# Reading a nanobody interface on a DUF4145 protein

The surface covered by this nanobody was built from helices, with hydrophobic side chains lying among acidic and basic ones. It belonged to a DUF4145 domain-containing protein from the Bacillus cereus group. Every structure and binding outcome described here came from computational prediction, not from experiment.

Target sequence: MLKFKEIQINNKGRKNKVKYSYEELLDNFTKDLLNAEPMYIVIKGHLYVEYYMRELLEAVVEKPQYMPNLNFANKVKWLATLDVIDEKTKNALEAINKLRNNYAHELMLKLTLDDIHKFIQKFSREDQEVIKGKVKERGAEEDRQLHYAFILIFARLSGILDFRVQKKSIE

Starting nanobody: QVQLVESGGALVQPGGSLRLSCAASGFTFENAIMRWYRQAPGKEREWVAGMFVIMGYTSYEDSVKGRFTISRDDARNTVYLQMNSLKPEDTAVYYCNVEYKGDYWGQGTQVTVSS

In silico complex, binder last:
């Protein structure tokens, strides 16, 4: 189904959890964000990434119904603690969170190309090469490294979740 | 209409190598999740490897990690499974799968690893 569903709200009353397909989320991410201003990419990208972190935590914990509400930073810590994500992914997620926090609350927020380069430097050398390679492949402007960095992490978390789902389906 | 056609299955000796191909059509290849599964006689179908095409993110089942490599050719909308250091327990029908507005399957290609 191609329609997006409402995101669940946890603190006032339990609603049915909304599940989005990878296809729906990727289509929305790429279609609506490719030409977006960098700050919009950061805000929405952070939400997409956090969605999959929540899904991963719910997939690995024994009794997810008792799990407290966790902010982004605590989700990263728990995924690393449970060995669901590796060190390079943890560092990238921390960089994503810091970028969002540093720039989301400023009245006249503007991400420069230098800000984007500093952000990309927080990724592993291997991941930086993948991001830059994608920008080159698409003939995109250098600031789109920001866009593809978020897509890289989104795709990685989605893949980790898919692997766990596929492994369980054969047991 | 989504179509997946596997090819490349063969009889090979243990320690040998084989490359499977999955030619795909009927969907936006870049936005797809492409997967390989296998089904050994008398067993349930099991996931082997996957690729999120957009960024080339790959993942592998533990028993094949380091031996199998999933790759793609975007110009031909084709996904490959390079299988090295083959073992008798790799004997199975191998299926290509795509997740794009639903799950779609090819008809499979037989891989037999036997001395």
């Amino acid at each position: 189904m191609l329609k997006f569903k409402e995101i669940q709200i946890n603190n006032k009353g339990r609603k049915n959890k909304v599940k989005y397909s990878y296809e729906e989320l990727l289509d929305n991410f790429t279609k609506d964000l490719l030409n977006a201003e960098p700050m919009y990419i950061v805000i929405k990208g952070h939400l997409y990434v956090e969605y999959y972190m929540r899904e991963l935590l719910e997939a690995v914990v024994e009794k997810p119904q008792y799990m407290p509400n966790l902010n982004f930073a605590n989700k990263v810590k728990w995924l690393a603690t449970l060995d669901v994500i590796d060190e390079k992914t943890k560092n990238a997620l921390e960089a994503i969170n810091k970028l969002r926090n540093n720039y989301a609350h400023e009245l006249m927020l503007k991400l420069t190309l230098d800000d984007i380069h500093k952000f990309i430097q927080k990724f592993s050398r291997e991941d930086q090469e993948v991001i830059k390679g994608k920008v080159k492949e698409r003939g995109a402007e250098e600031d789109r490294q920001l866009h593809y960095a978020f897509i890289l992490i989104f795709a990685r978390l989605s893949g980790i979740l898919d692997f766990r789902v596929q492994k369980k389906s054969i047991e | 209409q989504v179509q997946l056609v596997e090819s490349g299955g063969a009889l090979v000796q243990p320690g040998g190598s084989l490359r499977l191909s999955c030619a795909a059509s009927g969907f936006t290849f870049e936005n797809a999740i492409m997967r390989w599964y296998r089904q050994a006689p008398g067993k349930e179908r099991e996931w082997v490897a996957g690729m999120f095409v957009i960024m080339g993110y790959t993942s592998y089942e533990d028993s094949v990690k380091g031996r199998f490599t999933i790759s793609r050719d975007d110009a031909r909308n084709t996904v490959y499974l390079q299988m090295n250091s083959l073992k008798p327990e790799d004997t199975a029908v191998y299926y290509c799968n795509v997740e794009y507005k639903g799950d779609y399957w090819g008809q499979g290609t037989q891989v037999t690893v036997s001395s």

Residues are numbered sequentially along each chain, without an antibody numbering scheme. All mutations were in the binder, and each design was made from and compared with the baseline, the best design up to that point.

## 1. Y57→N

Y57→N, in CDR2, was predicted to be beneficial. The tyrosine had rested against target R156 and G159. The shorter asparagine touched target A155 and hydrogen-bonded to its backbone, while binder M55 also gained contact with A155. This closer fit to the helix may explain the gain, and N57 entered the baseline.

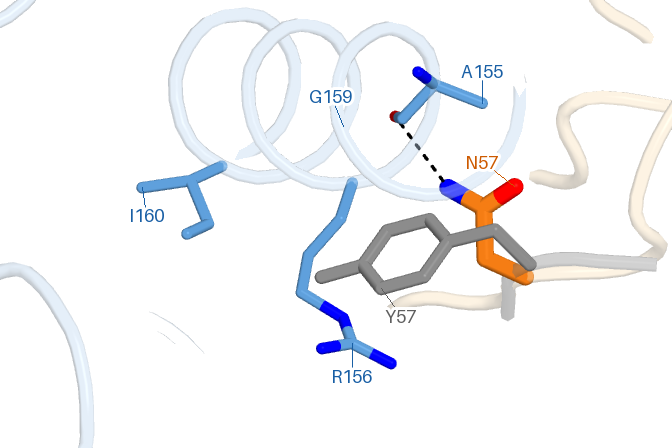
Y57→N near target A155, R156 and G159, with the old side chain gray, the new one orange and target residues blue. Only one of the repeated predictions is pictured each time, with dashes for its possible hydrogen bonds; a bond that most other predictions lack is treated as absent in the text.

## 2. N31→W

With N31→W in CDR1, predicted binding was much weaker. Asparagine had touched target L26 and hydrogen-bonded to D27. Tryptophan reached L26 and T30 but gave up that bond, and binder I54 and Y100 lost their contacts with target L26 and E23, respectively. The bulky ring probably disturbed the neighboring loops.

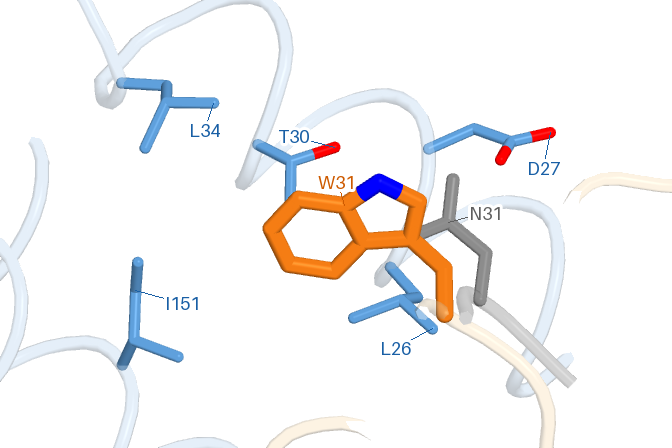
N31→W beside target L26, D27 and T30.

## 3. N57→K + Y100→F + G102→T

The combination N57→K + Y100→F + G102→T scored far below the baseline. Binder N57 had bonded to the backbone of target A155, while in CDR3, Y100 lay against target E23 and G102 grazed it. The variant could not be placed reliably on the target, leaving no new contacts to interpret and no way to single out one mutation.

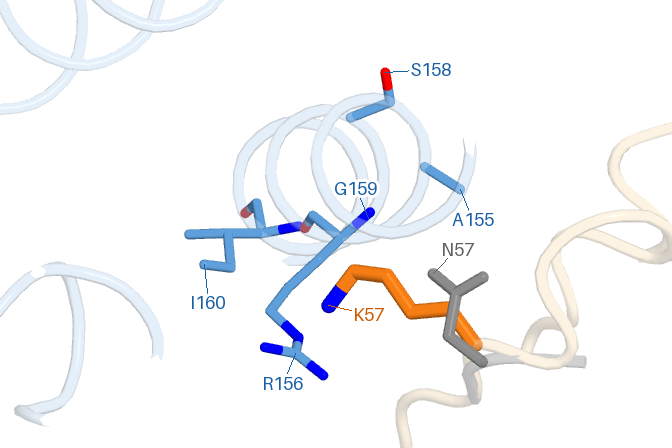
N57→K superimposed on the baseline pose, near target A155, R156 and G159.

## 4. M55→F

M55→F, in CDR2, was computed to be unfavorable. Methionine had nestled among target K134, I151, L152 and A155. Phenylalanine added V130 and Y148 but left A155, and binder N57 lost its hold on A155 too, including the hydrogen bond. A rigid ring seemed to suit this hydrophobic patch less well than a flexible chain.

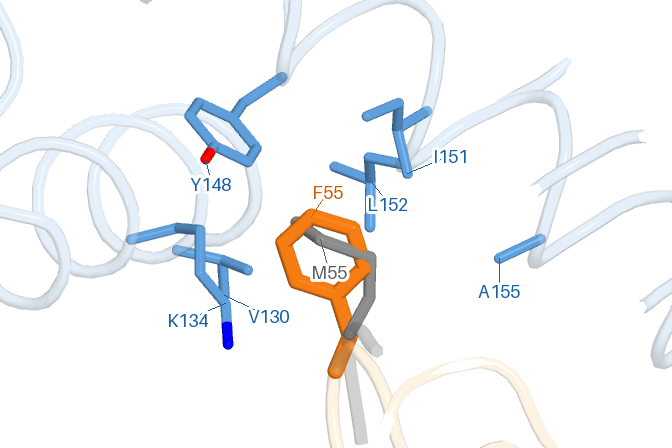
M55→F among target V130, K134, Y148, I151, L152 and A155.

## 5. N57→G

N57→G was predicted to be strongly deleterious. Asparagine's hydrogen bond to target A155 vanished, glycine made no lasting contact, and binder M55 also slipped off A155. Position 57 apparently needed a side chain that engaged the helix, and glycine may also have loosened the loop.

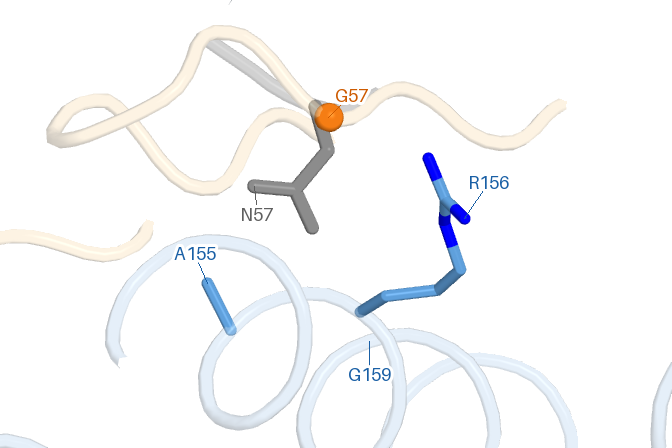
N57→G beside target A155, R156 and G159.

## 6. F52→L + I54→E + N57→D

Predicted binding was far weaker with F52→L + I54→E + N57→D, all in CDR2. In the baseline, F52 had lain against target Y22, S158, G159 and D162, I54 against L26 and I151, and N57 against A155. No dependable pose emerged for the variant. Burying glutamate where isoleucine had met hydrophobic residues could be costly, but that mutation was not tested alone.

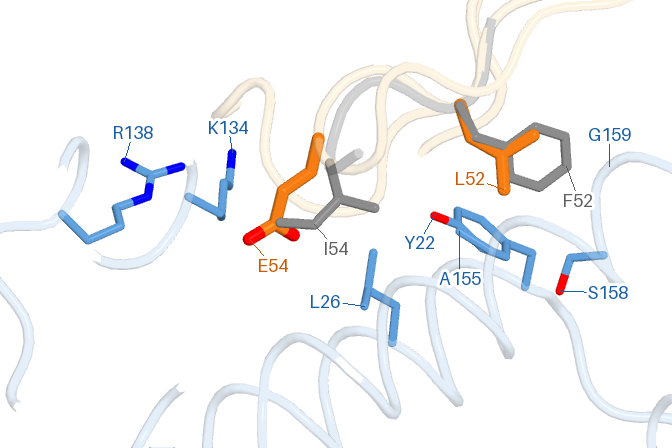
F52→L and I54→E superimposed on the baseline pose, near target Y22, L26, K134 and A155.

## 7. M55→G

M55→G scored far below the baseline. Removing the side chain took away what had filled the space between target K134, I151, L152 and A155, and the binder's placement became uncertain. This suggested that methionine was a hydrophobic anchor, though added loop flexibility may have contributed.

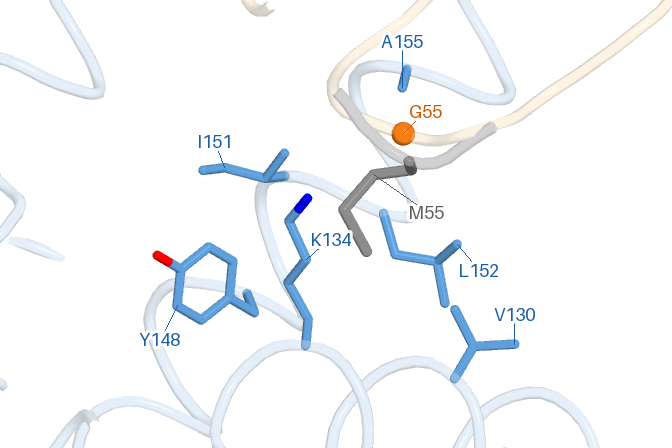
M55→G superimposed on the baseline pose, near target K134, I151, L152 and A155.

## 8. F52→V

F52→V was computed to be highly favorable. Phenylalanine had spanned target Y22, S158, G159 and D162, whereas valine kept Y22 and picked up A155. Binder I33 now reached target D162, and binder W47 reached K167. Some contacts were lost, including the salt bridge from binder D62 to target K167 and the packing of binder N57 against A155.

The compact side chain plausibly let the binder settle more comfortably against the helix. V52 joined N57 in the baseline.

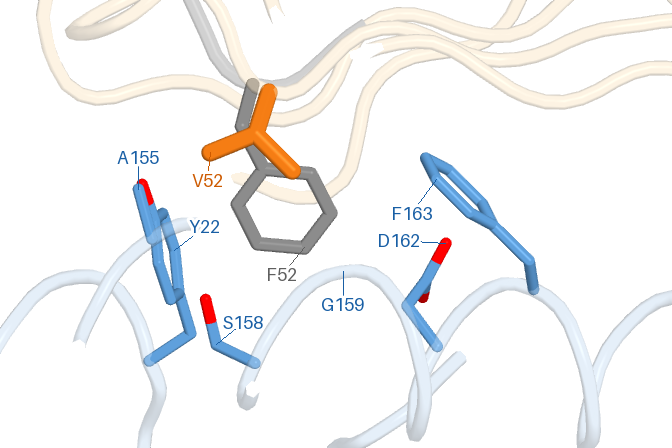
F52→V near target Y22, A155, S158, G159 and D162.

## 9. E30→L

E30→L, in CDR1, was predicted to be neutral. Glutamate had formed a salt bridge with target R138, while leucine only brushed target L26. The ion pair apparently added little, as often happens when water competes for the charges. The baseline kept E30.

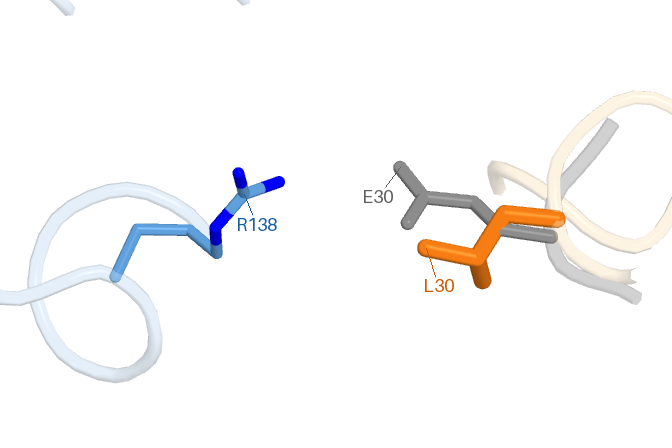
E30→L near target R138.

## 10. G50→Y

For G50→Y in CDR2, predicted binding was much weaker. Glycine had made only glancing contact with target F163. Tyrosine pressed against G159 and F163 and hydrogen-bonded to the backbone of G159 and I160. However, binder W47 lost target K167, binder S59 lost F163, and binder E99 came near the like-charged target D162. Making room for the ring probably cost more than its bonds returned.

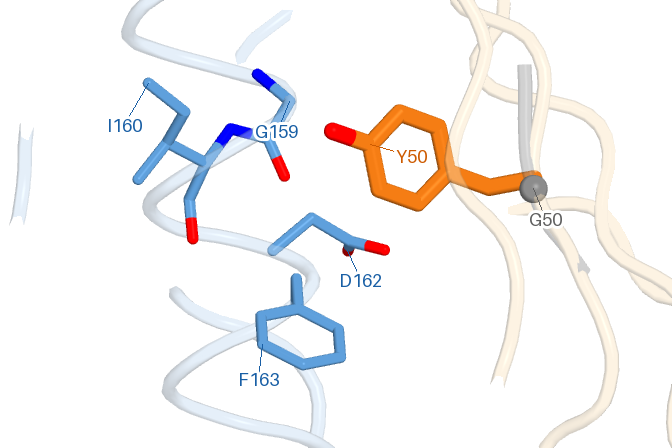
G50→Y beside target G159, I160, D162 and F163.

## 11. G50→I

G50→I scored far below the baseline. Where glycine had skimmed target F163, isoleucine met D162 and Q166, and binder E99 again approached the negative charge of D162. Since aromatic and branched side chains both fared poorly, position 50 seemed to have little spare room.

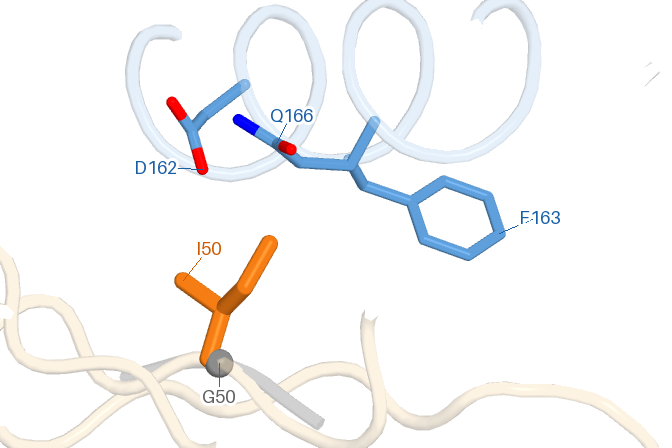
G50→I beside target D162, F163 and Q166.

## 12. E30→P + I33→V + N57→T

Together, E30→P + I33→V + N57→T were computed to be very unfavorable. Proline lost the salt bridge to target R138. In the same loop, valine kept target Y22 but no longer reached D162, and in CDR2 threonine traded the A155 hydrogen bond for contact with R156. The whole binder shifted, so the loss could not be assigned to any one mutation.

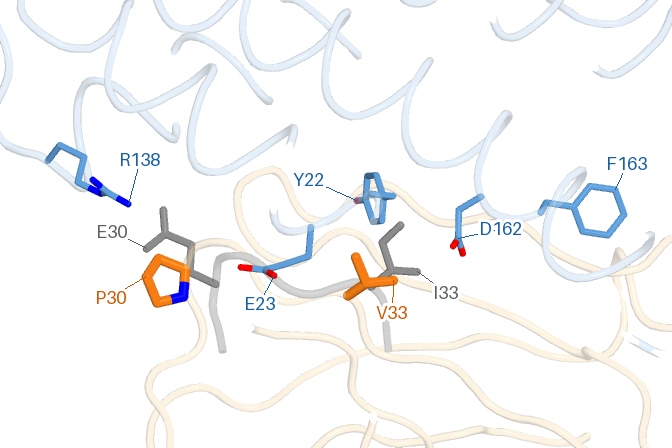
E30→P and I33→V with target Y22, R138 and D162.

## 13. N57→F + S59→H + K101→L

Predicted binding was stronger with N57→F + S59→H + K101→L. Phenylalanine exchanged the backbone hydrogen bond for packing across target L152, A155 and R156. In the same loop, serine had touched only target F163, whereas histidine also met G159 and hydrogen-bonded to D162. In CDR3, leucine lay against target E24 instead of lysine's partner, E23.

Elsewhere, binder Y100 gained a hydrogen bond to target D27, and binder D62 recovered its salt bridge with K167. Broader coverage of the surface may explain the gain, though this design could not apportion the credit. All three mutations were carried forward.

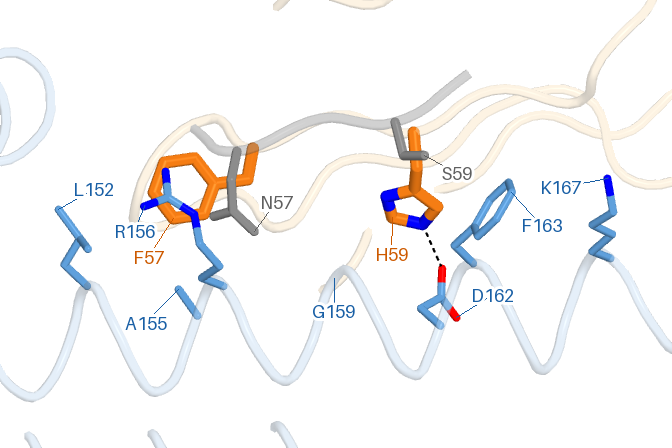
N57→F and S59→H along target L152, A155, R156, G159, D162 and F163.

## 14. I33→K

I33→K, in CDR1, was predicted to be deleterious. Isoleucine had touched target Y22 and D162, but lysine kept only Y22 and formed no salt bridge with the nearby aspartate. Binder Y100 also lost its bond to target D27. The site appeared to favor nonpolar packing over an unpaired charge.

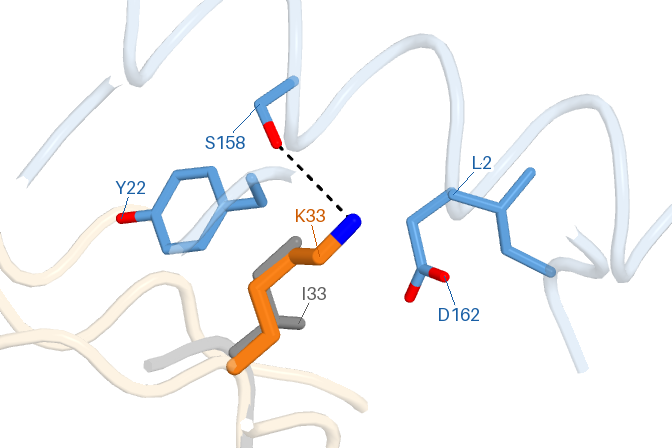
I33→K near target Y22 and D162.

## 15. H59→S

The reversion H59→S scored below the baseline. Serine kept target F163 and hydrogen-bonded to K167, but gave up histidine's contact with G159 and its bond to D162. The salt bridge from binder D62 to target K167 also disappeared. This comparison isolated position 59 and showed that histidine helped the prediction, probably by combining packing with a hydrogen bond.

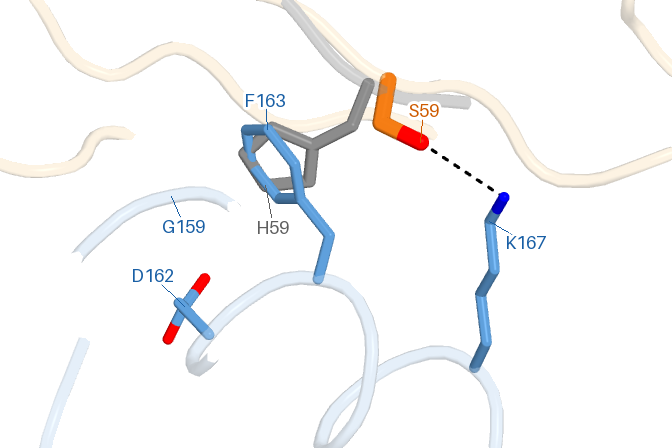
H59→S near target G159, D162, F163 and K167.

## What the predictions favored

Design 13 was the best overall and scored far above the starting nanobody, from which it differed by F52→V + Y57→F + S59→H + K101→L.

Final nanobody: QVQLVESGGALVQPGGSLRLSCAASGFTFENAIMRWYRQAPGKEREWVAGMVVIMGFTHYEDSVKGRFTISRDDARNTVYLQMNSLKPEDTAVYYCNVEYLGDYWGQGTQVTVSS

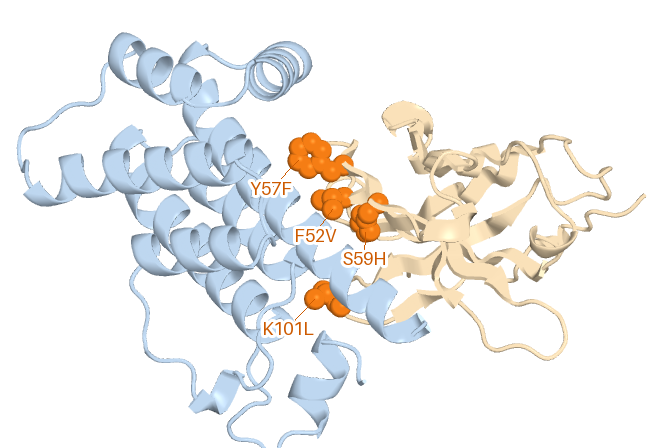
The final complex, with the target pale blue, the binder pale orange and side chains that differ from the start as orange spheres.

The predictions favored a closely fitted CDR2: glycine at 50, compact valine at 52, flexible methionine at 55 against target I151 and L152, and histidine at 59 bonding to target D162. Position 57 did well with a side chain engaging target A155, either asparagine or, alongside other mutations, phenylalanine. Binder I54 added hydrophobic contact with target L26 and I151, but was never varied alone.

In CDR1, the predictions favored small, polar N31 at target D27 and nonpolar I33 at target Y22, while the charge of E30 seemed dispensable. Binder R35, Y37 and W47 covered target D162, F163 and Q166 without being tested, and the separate value of L101 remained unknown.

The changes to avoid, by these predictions, were bulk at binder positions 31 and 50, phenylalanine at 52 or 55, glycine at 55 or 57, and lysine at 33. New contacts tended to help only when the neighboring residues could still fit the target.